How does a binder grip a surface where opposite charges sit among aromatic rings, hydrophobic side chains and exposed backbone? This site on a DUF600 family protein from Gammaproteobacteria poses that problem: covering its greasy parts also strips water from polar groups, which then need new partners.

The target sequence is: MATLKEFVELVDHLIELTQEKTITWLREEAPSSLMINGSKVKHVYTTEYNNKNLRIYEELYKYYTDEDEYHWQNRTIIDFVDGEDSIFEFPQTSNSWDLLKAIQYRDVDIDGFMNDILKRK

The starting binder is a 125-residue nanobody, numbered sequentially along its chain: EVQLVESGGGVVQPGGSLRLSCAASGFTFSAYFMYWYRQAAGIERELIASINRRGQGVYVDSVKGRFTISRDNSENTMYLQMNSLRAEDTGLYYCAWLVPYGGYGGSLVGLALYWGQGTLVTVSS

The predicted pose of the binder on its target:
Amino acid sequence: MATLKEFVELVDHLIELTQEKTITWLREEAPSSLMINGSKVKHVYTTEYNNKNLRIYEELYKYYTDEDEYHWQNRTIIDFVDGEDSIFEFPQTSNSWDLLKAIQYRDVDIDGFMNDILKRK
Amino acid sequence: EVQLVESGGGVVQPGGSLRLSCAASGFTFSAYFMYWYRQAAGIERELIASINRRGQGVYVDSVKGRFTISRDNSENTMYLQMNSLRAEDTGLYYCAWLVPYGGYGGSLVGLALYWGQGTLVTVSS
């Protein structure tokens, strides 16, 4: 059974693969199943790697300060999926946000935009 | 008011078993990942297991194969089944609700962390 440390290492590896363009992520509309408890999710990113389907997304969830008092907060969720169904949610790791940022950087093509605007060769 | 109350600690011989409970209240328990930590005397508190919203547990190496984390969302309770206990497992065991801040460097000790008072486990030969 995989350990917490191994999940941190896996996420680090996924960041490297994303930055190197060895894997690419597809942006998709979030399935309604992700919003059951009043959470908000707009887009998910999916990829296939080593015969597993991975999904990552930003979830806006209720953070309670008292029984009926809350405000909205964000968290990054990574899971193994079969279609839209979550099979296994990764434990929360400090580097999950970094993976989401790496994916978004590629999705927007920031380098291409900057090169076009700044006339870089 | 958020409350976490641990119970089930005690004195046990090496190789023995204990089951810890964490009763939660004051928040939507089923919507959150939950955690067990432990603290031996003179040492920093260490994370030993986490459980996701689907009831799937992940462990550190030192307890993998011996400890099982579980939850019953209908009872707002998390459990830790500890088998094959060793002297090094002696310590104060805490359940924790860790709420990582909005994806910004999602640390296990996050921006909002609630702890119980802990339950003492003593493994004496």

All structures and outcomes here come from a computational prediction of the interface, and none is measured. Mutations are always in the binder, and each variant is built on and compared with the template, the best design so far.

The first variant carries p.Leu98Glu and p.Leu108Val in CDR3, the third binding loop, where neither leucine has a lasting target contact. It is predicted to bind far better and becomes the template. Glu98 lies against target Arg75, forms a salt bridge with it and hydrogen-bonds to target Gln92. Val108 only grazes the target, and binder Val99 loses contact with target Tyr61. The new charge pair probably explains the gain, although neither mutation is tested alone.

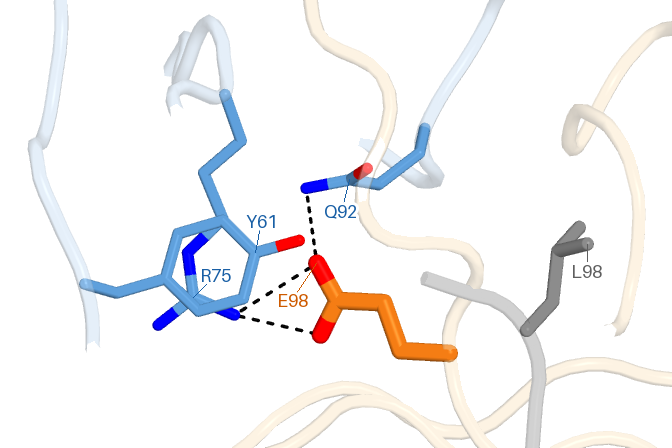
The p.Leu98Glu site, with the old side chain gray, the new one orange, and target Tyr61, Arg75 and Gln92 blue. Here and below, any dashes link polar atoms that lie close in one sampled model; the discussion ignores those that don't recur across predictions.

Next, p.Tyr35Val changes a CDR1 residue that brushes target Gln92, while p.Pro100Asp replaces a CDR3 proline resting on target Tyr63. The modelled interaction gets much weaker. No reliable pose emerges, so new contacts cannot be read, but losing proline may cost both packing and loop rigidity.

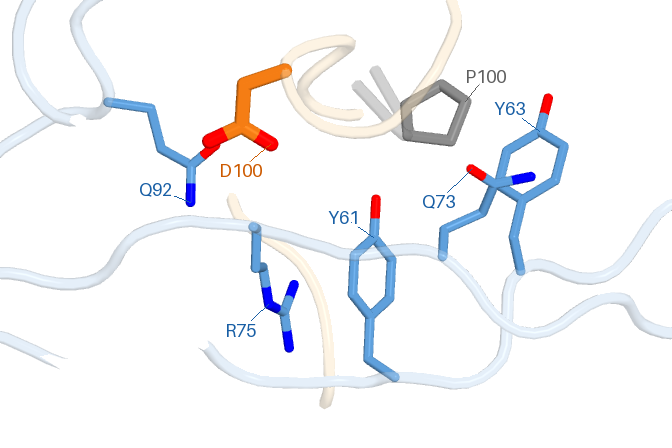
p.Pro100Asp laid onto the template's pose, with target Tyr61, Tyr63 and Gln73.

In CDR3, p.Gly102Tyr and p.Val108Tyr replace a glycine with no steady partner and a valine that skims target Val8, Gln92, Thr93 and Ser94. This variant scores far below the template and cannot be placed with confidence. One of the added rings may disturb the loop, though the pair does not reveal which.

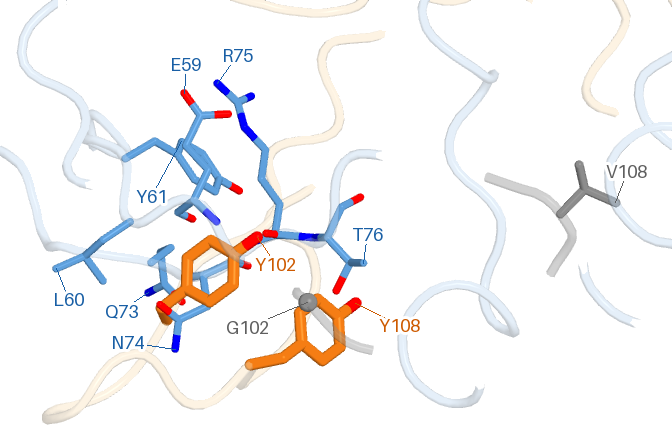
p.Gly102Tyr and p.Val108Tyr on the template's pose, with target Tyr61, Gln73 and Asn74.

Binder Val58 in CDR2 nestles among target Thr3, Leu4, Phe7 and Pro91, and binder Leu113 in CDR3 leans on target Tyr63. Combining p.Val58Arg with p.Leu113Tyr is predicted to impair binding severely. No dependable complex results. Arginine plausibly suits that largely hydrophobic patch poorly, and tyrosine may be too bulky for the leucine's place.

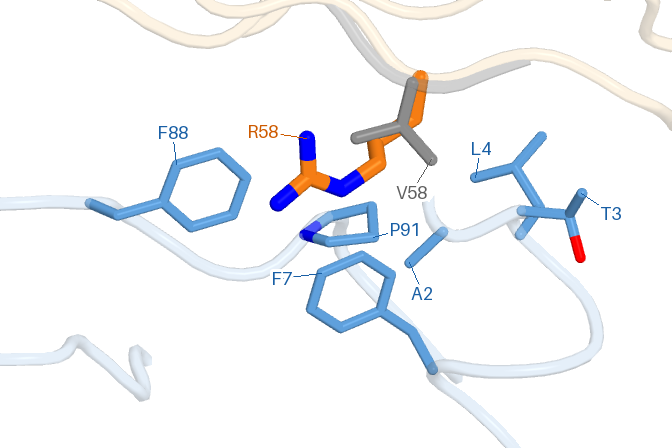
p.Val58Arg on the template's pose, with target Thr3, Leu4, Phe7 and Pro91.

The mutation p.Tyr59Asn alters a CDR2 residue that touches target Met1 and shares a backbone hydrogen bond with target Leu4. It comes with p.Gly103Lys, at a CDR3 position lacking steady contacts. Predicted binding is about the same, and the template stays. Asn59 keeps the backbone bond, which needs no particular side chain, and Lys103 finds no partner. Packing on target Met1 and Thr3 is reduced, perhaps offset by gains that include a hydrogen bond from binder Asp61 to target Thr3.

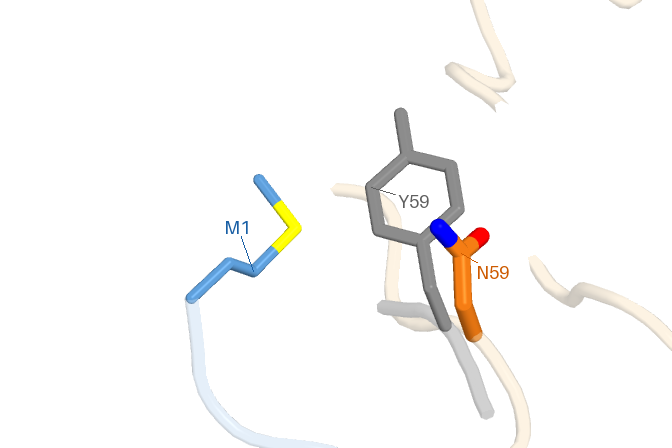
p.Tyr59Asn beside target Met1.

Within CDR3, p.Trp97Val removes a ring lying against target Tyr63, and p.Gly106Ser changes a glycine that just reaches target Ser94. The variant is predicted to bind worse. Neither new residue holds a contact, and binder Glu1 loses its hydrogen bond to target Asp66, although binder Val58 gains target Phe88. Valine is probably too short to reach Tyr63.

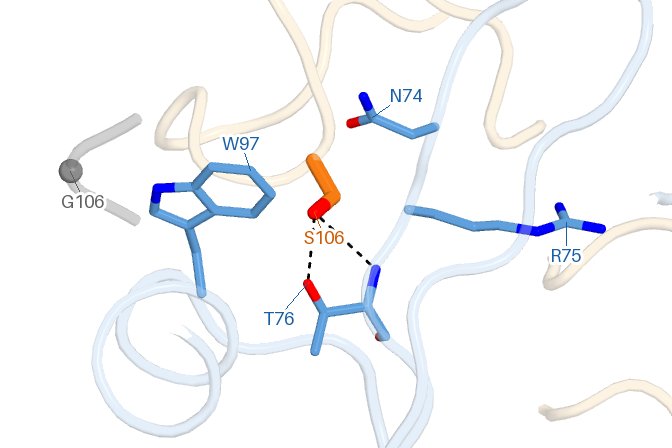
p.Gly106Ser, with the template laid onto the new pose, near target Asn74, Arg75, Thr76 and Trp97.

Binder Arg54 in CDR2 touches target Ser86 and hydrogen-bonds to its backbone, while binder Pro100 meets target Tyr63. With p.Arg54Ser and p.Pro100Ser, the modelled interaction becomes far weaker. The pose shifts, neither serine engages the target, and binder Gln56 loses its bond to the backbone of target Glu89. Small polar side chains seem unable to preserve this set of contacts.

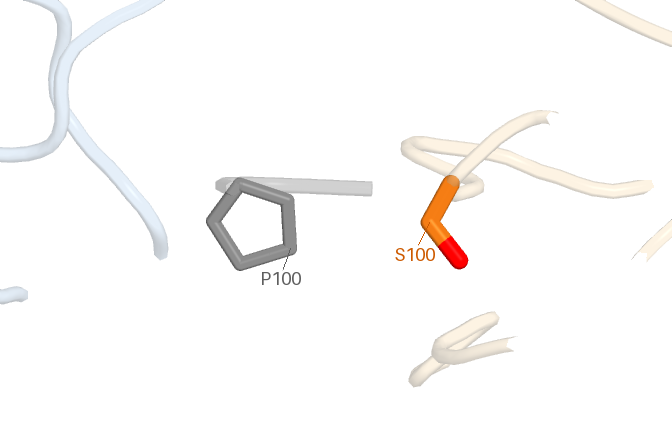
p.Pro100Ser, with the template laid onto the new pose and no target residue close enough to draw.

Another variant pairs p.Thr28Leu, at a CDR1 residue grazing target Tyr64, with p.Leu113Ile, at the leucine against target Tyr63. It scores far below the template, with no trustworthy pose. Isoleucine branches nearer the backbone and may pack differently, but the contacts do not explain so large a drop.

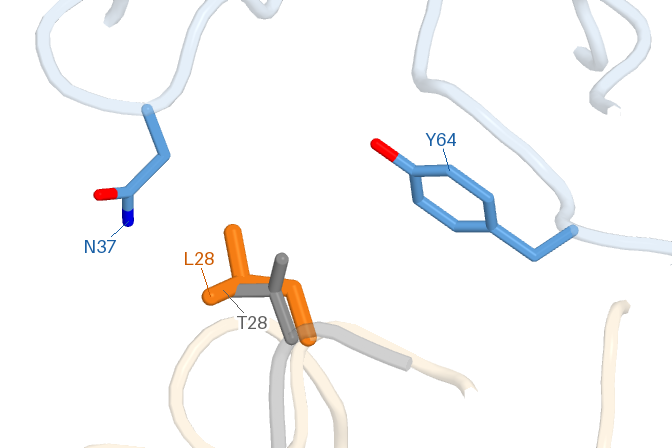
p.Thr28Leu on the template's pose, with target Asn37 and Tyr64.

Binder Arg53 in CDR2 forms salt bridges with target Glu59 and Glu89, bonds to Glu89 through its backbone, and sits near the like charge of target Arg75. Introducing p.Arg53Tyr, along with p.Gly103Val at the unengaged glycine, is predicted to impair binding greatly. The pose is uncertain, but tyrosine cannot balance the acidic pair, a likely cost.

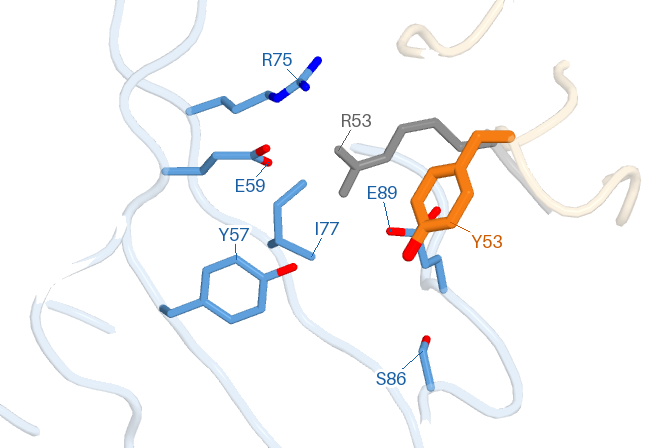
p.Arg53Tyr on the template's pose, with target Glu59, Arg75 and Glu89.

The mutations p.Gln56Phe and p.Pro100Trp replace a CDR2 glutamine, which touches target Phe88 and bonds to the backbone of target Ile87 and Glu89, and the proline on target Tyr63. The variant is predicted to bind much worse and has no convincing placement. Phenylalanine lacks glutamine's hydrogen-bonding amide, and tryptophan may crowd the proline's space.

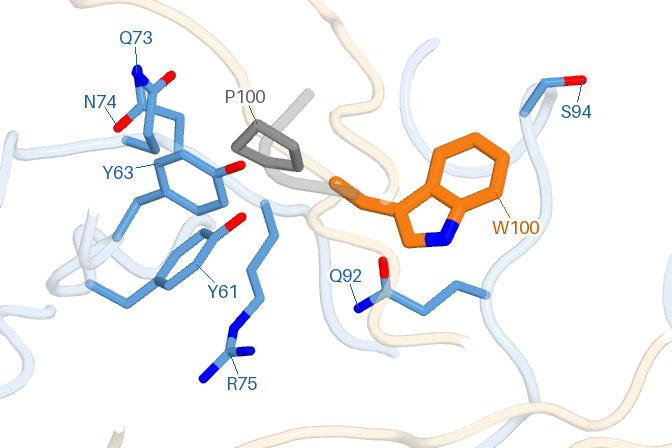
p.Pro100Trp on the template's pose, with target Tyr61, Tyr63 and Gln73.

In CDR1, p.Gly26Asp changes a residue in faint contact with target Tyr64, Asp66 and Glu67, and p.Ala31Tyr one whose backbone bonds to target Arg75. The modelled interaction weakens sharply, leaving the pose unresolved. Aspartate may be repelled by the nearby acids, or tyrosine may not fit where alanine does.

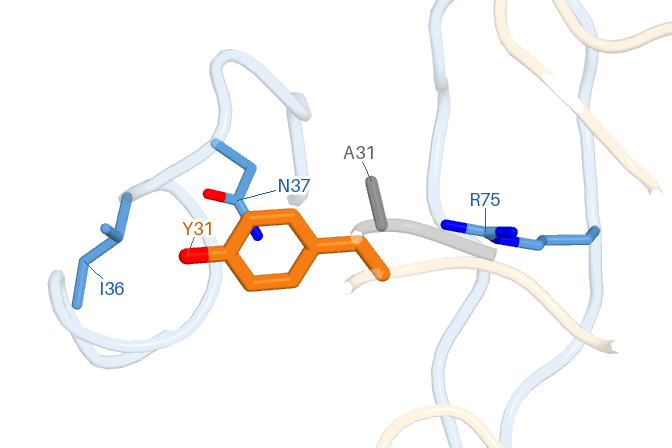
p.Ala31Tyr on the template's pose, with target Ile36, Asn37 and Arg75.

The pair p.Ala31Trp and p.Arg53His revisits the alanine bonded to target Arg75 and the arginine bridging the target's glutamates. It scores far below the template. Without a reliable pose, the suspects are crowding by tryptophan and the short reach of a mostly neutral histidine.

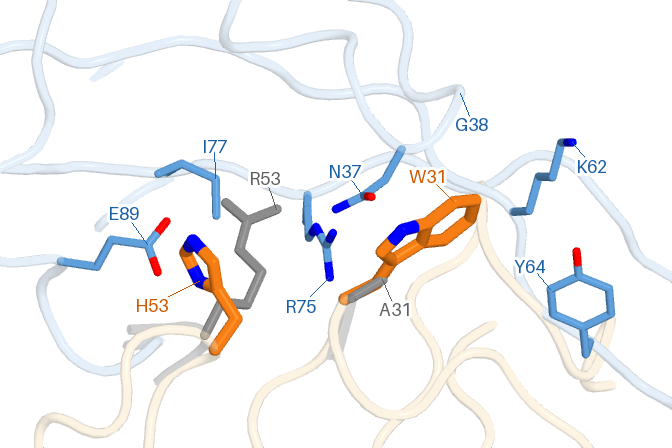
p.Ala31Trp and p.Arg53His on the template's pose, with target Asn37, Arg75 and Glu89.

Binder Phe33 in CDR1 covers target Ile77, Glu89 and Gln92, while binder Ser50 in CDR2 lightly touches target Leu4 and Pro91. Together, p.Phe33Arg and p.Ser50Val are predicted to impair binding heavily. No clear pose forms. Any attraction between arginine and target Glu89 apparently fails to offset the lost ring, the added valine bulk, or both.

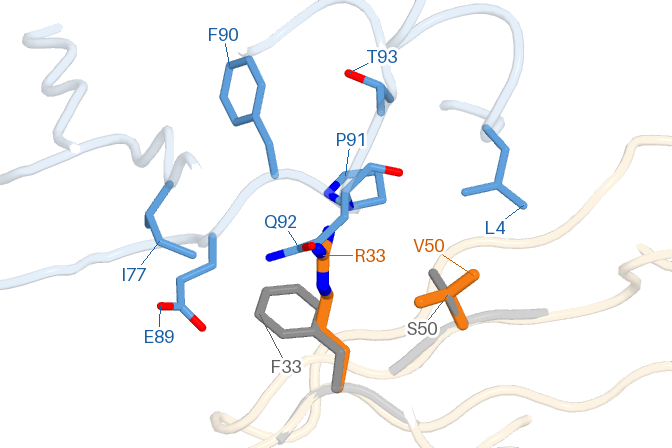
p.Phe33Arg and p.Ser50Val on the template's pose, with target Leu4, Ile77, Glu89 and Pro91.

Now p.Gly102Tyr, at a glycine without steady contacts, joins p.Tyr104Trp, at a CDR3 residue brushing target Trp97. The variant is predicted to bind far worse, and its placement is unreliable. Both variants containing Tyr102 fare badly, suggesting that the loop needs glycine's flexibility there, though that mutation is never isolated.

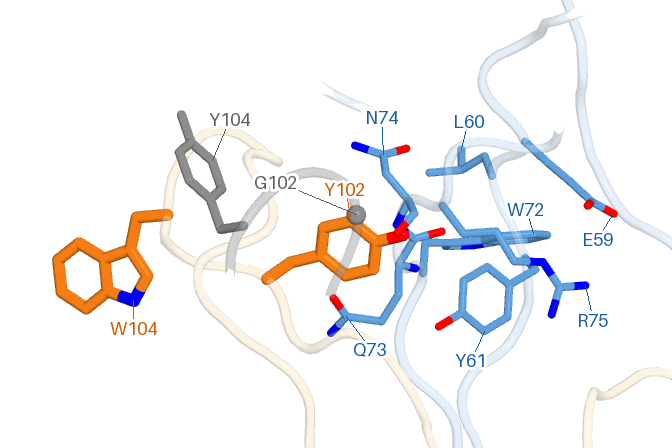
p.Gly102Tyr and p.Tyr104Trp on the template's pose, with target Tyr61, Trp72 and Asn74.

With p.Arg53Thr and p.Trp97Lys, the binder exchanges the arginine paired with target Glu59 and Glu89 and the tryptophan on target Tyr63. The modelled interaction gets much weaker, and no pose is dependable. Lost salt bridges are a plausible cause, but this variant alone cannot separate the mutations.

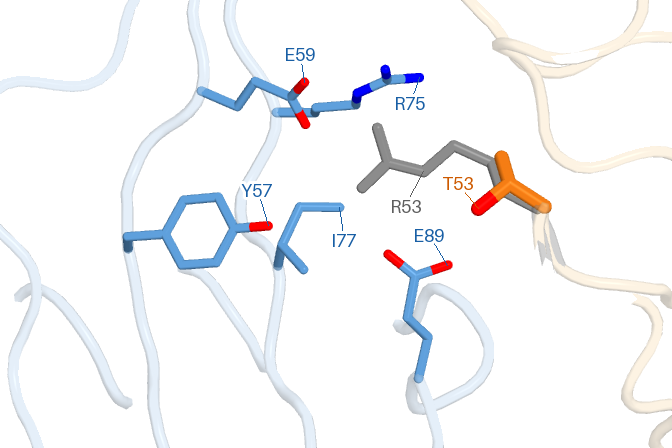
p.Arg53Thr on the template's pose, with target Glu59, Arg75 and Glu89.

A different pairing puts p.Trp97Lys, at the contact with target Tyr63, with p.Val108Tyr, at the valine skimming the target. This variant is predicted to bind better and becomes the template. Lys97 still lies against Tyr63 and adds a hydrogen bond to the backbone of target Tyr64, while Tyr108 has no steady contact. Binder Val2 now touches target Thr65, and binder Tyr35 bonds to target Gln92. Lysine plausibly offers the reach that valine lacks at 97, plus a polar tip, though Tyr108 may help indirectly. The earlier losses involving these mutations now point more toward their partners, p.Arg53Thr and p.Gly102Tyr.

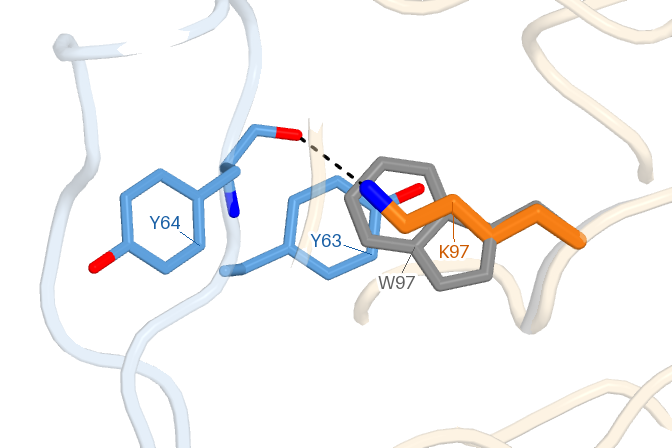
p.Trp97Lys beside target Tyr63 and Tyr64.

On this template, p.Arg53Gly removes the side chain that bridges the target's glutamates and rests against target Arg75, while p.Tyr114Leu replaces a CDR3 ring touching target Tyr63. The variant scores far below the template and yields no credible pose. Lost charge pairing is again a likely cause, perhaps compounded by poorer packing.

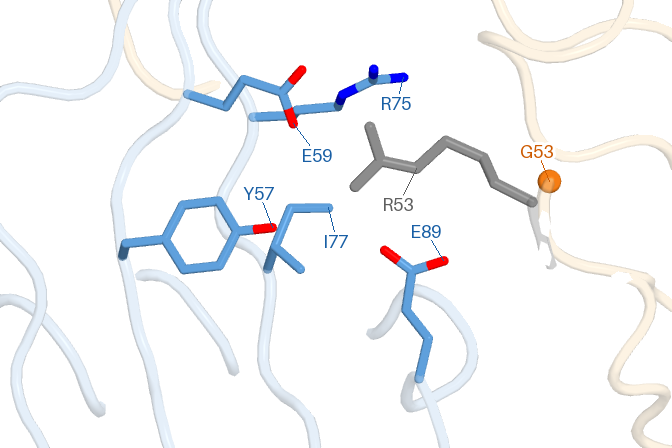
p.Arg53Gly on the template's pose, with target Glu59, Arg75 and Glu89.

The best design overall carries p.Trp97Lys, p.Leu98Glu and p.Leu108Tyr, the last reached by way of valine. It is predicted to bind far better than the start, with a confidently modelled interface.

Its sequence is: EVQLVESGGGVVQPGGSLRLSCAASGFTFSAYFMYWYRQAAGIERELIASINRRGQGVYVDSVKGRFTISRDNSENTMYLQMNSLRAEDTGLYYCAKEVPYGGYGGSYVGLALYWGQGTLVTVSS

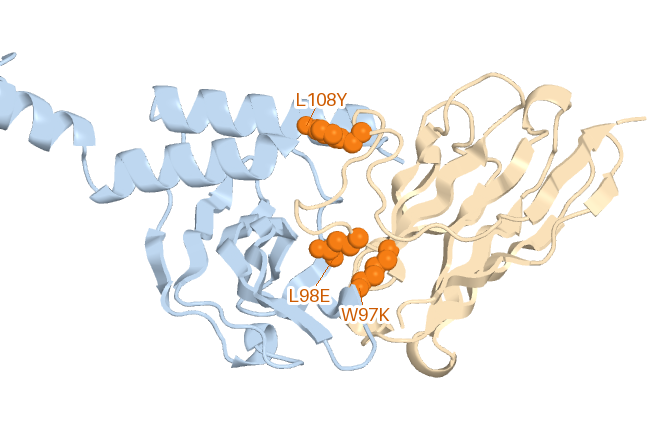
The whole final complex, with the target pale blue, the binder pale orange and side chains that differ from the start as orange spheres.

The predictions favor a binder that answers both of the target's charges, with Arg53 facing target Glu59 and Glu89, and Glu98 facing target Arg75. They favor surrounding target Tyr63 with binder Tyr32, Pro100, Leu113, Tyr114 and a long side chain at 97, where lysine also reaches the target's backbone. Elsewhere, the preferred binder keeps aromatic Phe33 over target Ile77, compact hydrophobic Val58 against target Leu4 and Phe7, and polar Asn52, Arg54 and Gln56 along the backbone of the target strand from Ser86 to Glu89.

Because the mutations come in pairs, the warnings about single positions are tentative. The predictions argue against replacing binder Arg53 or Pro100, putting large rings at binder positions 31 or 102, or introducing a charge at 33 or 58.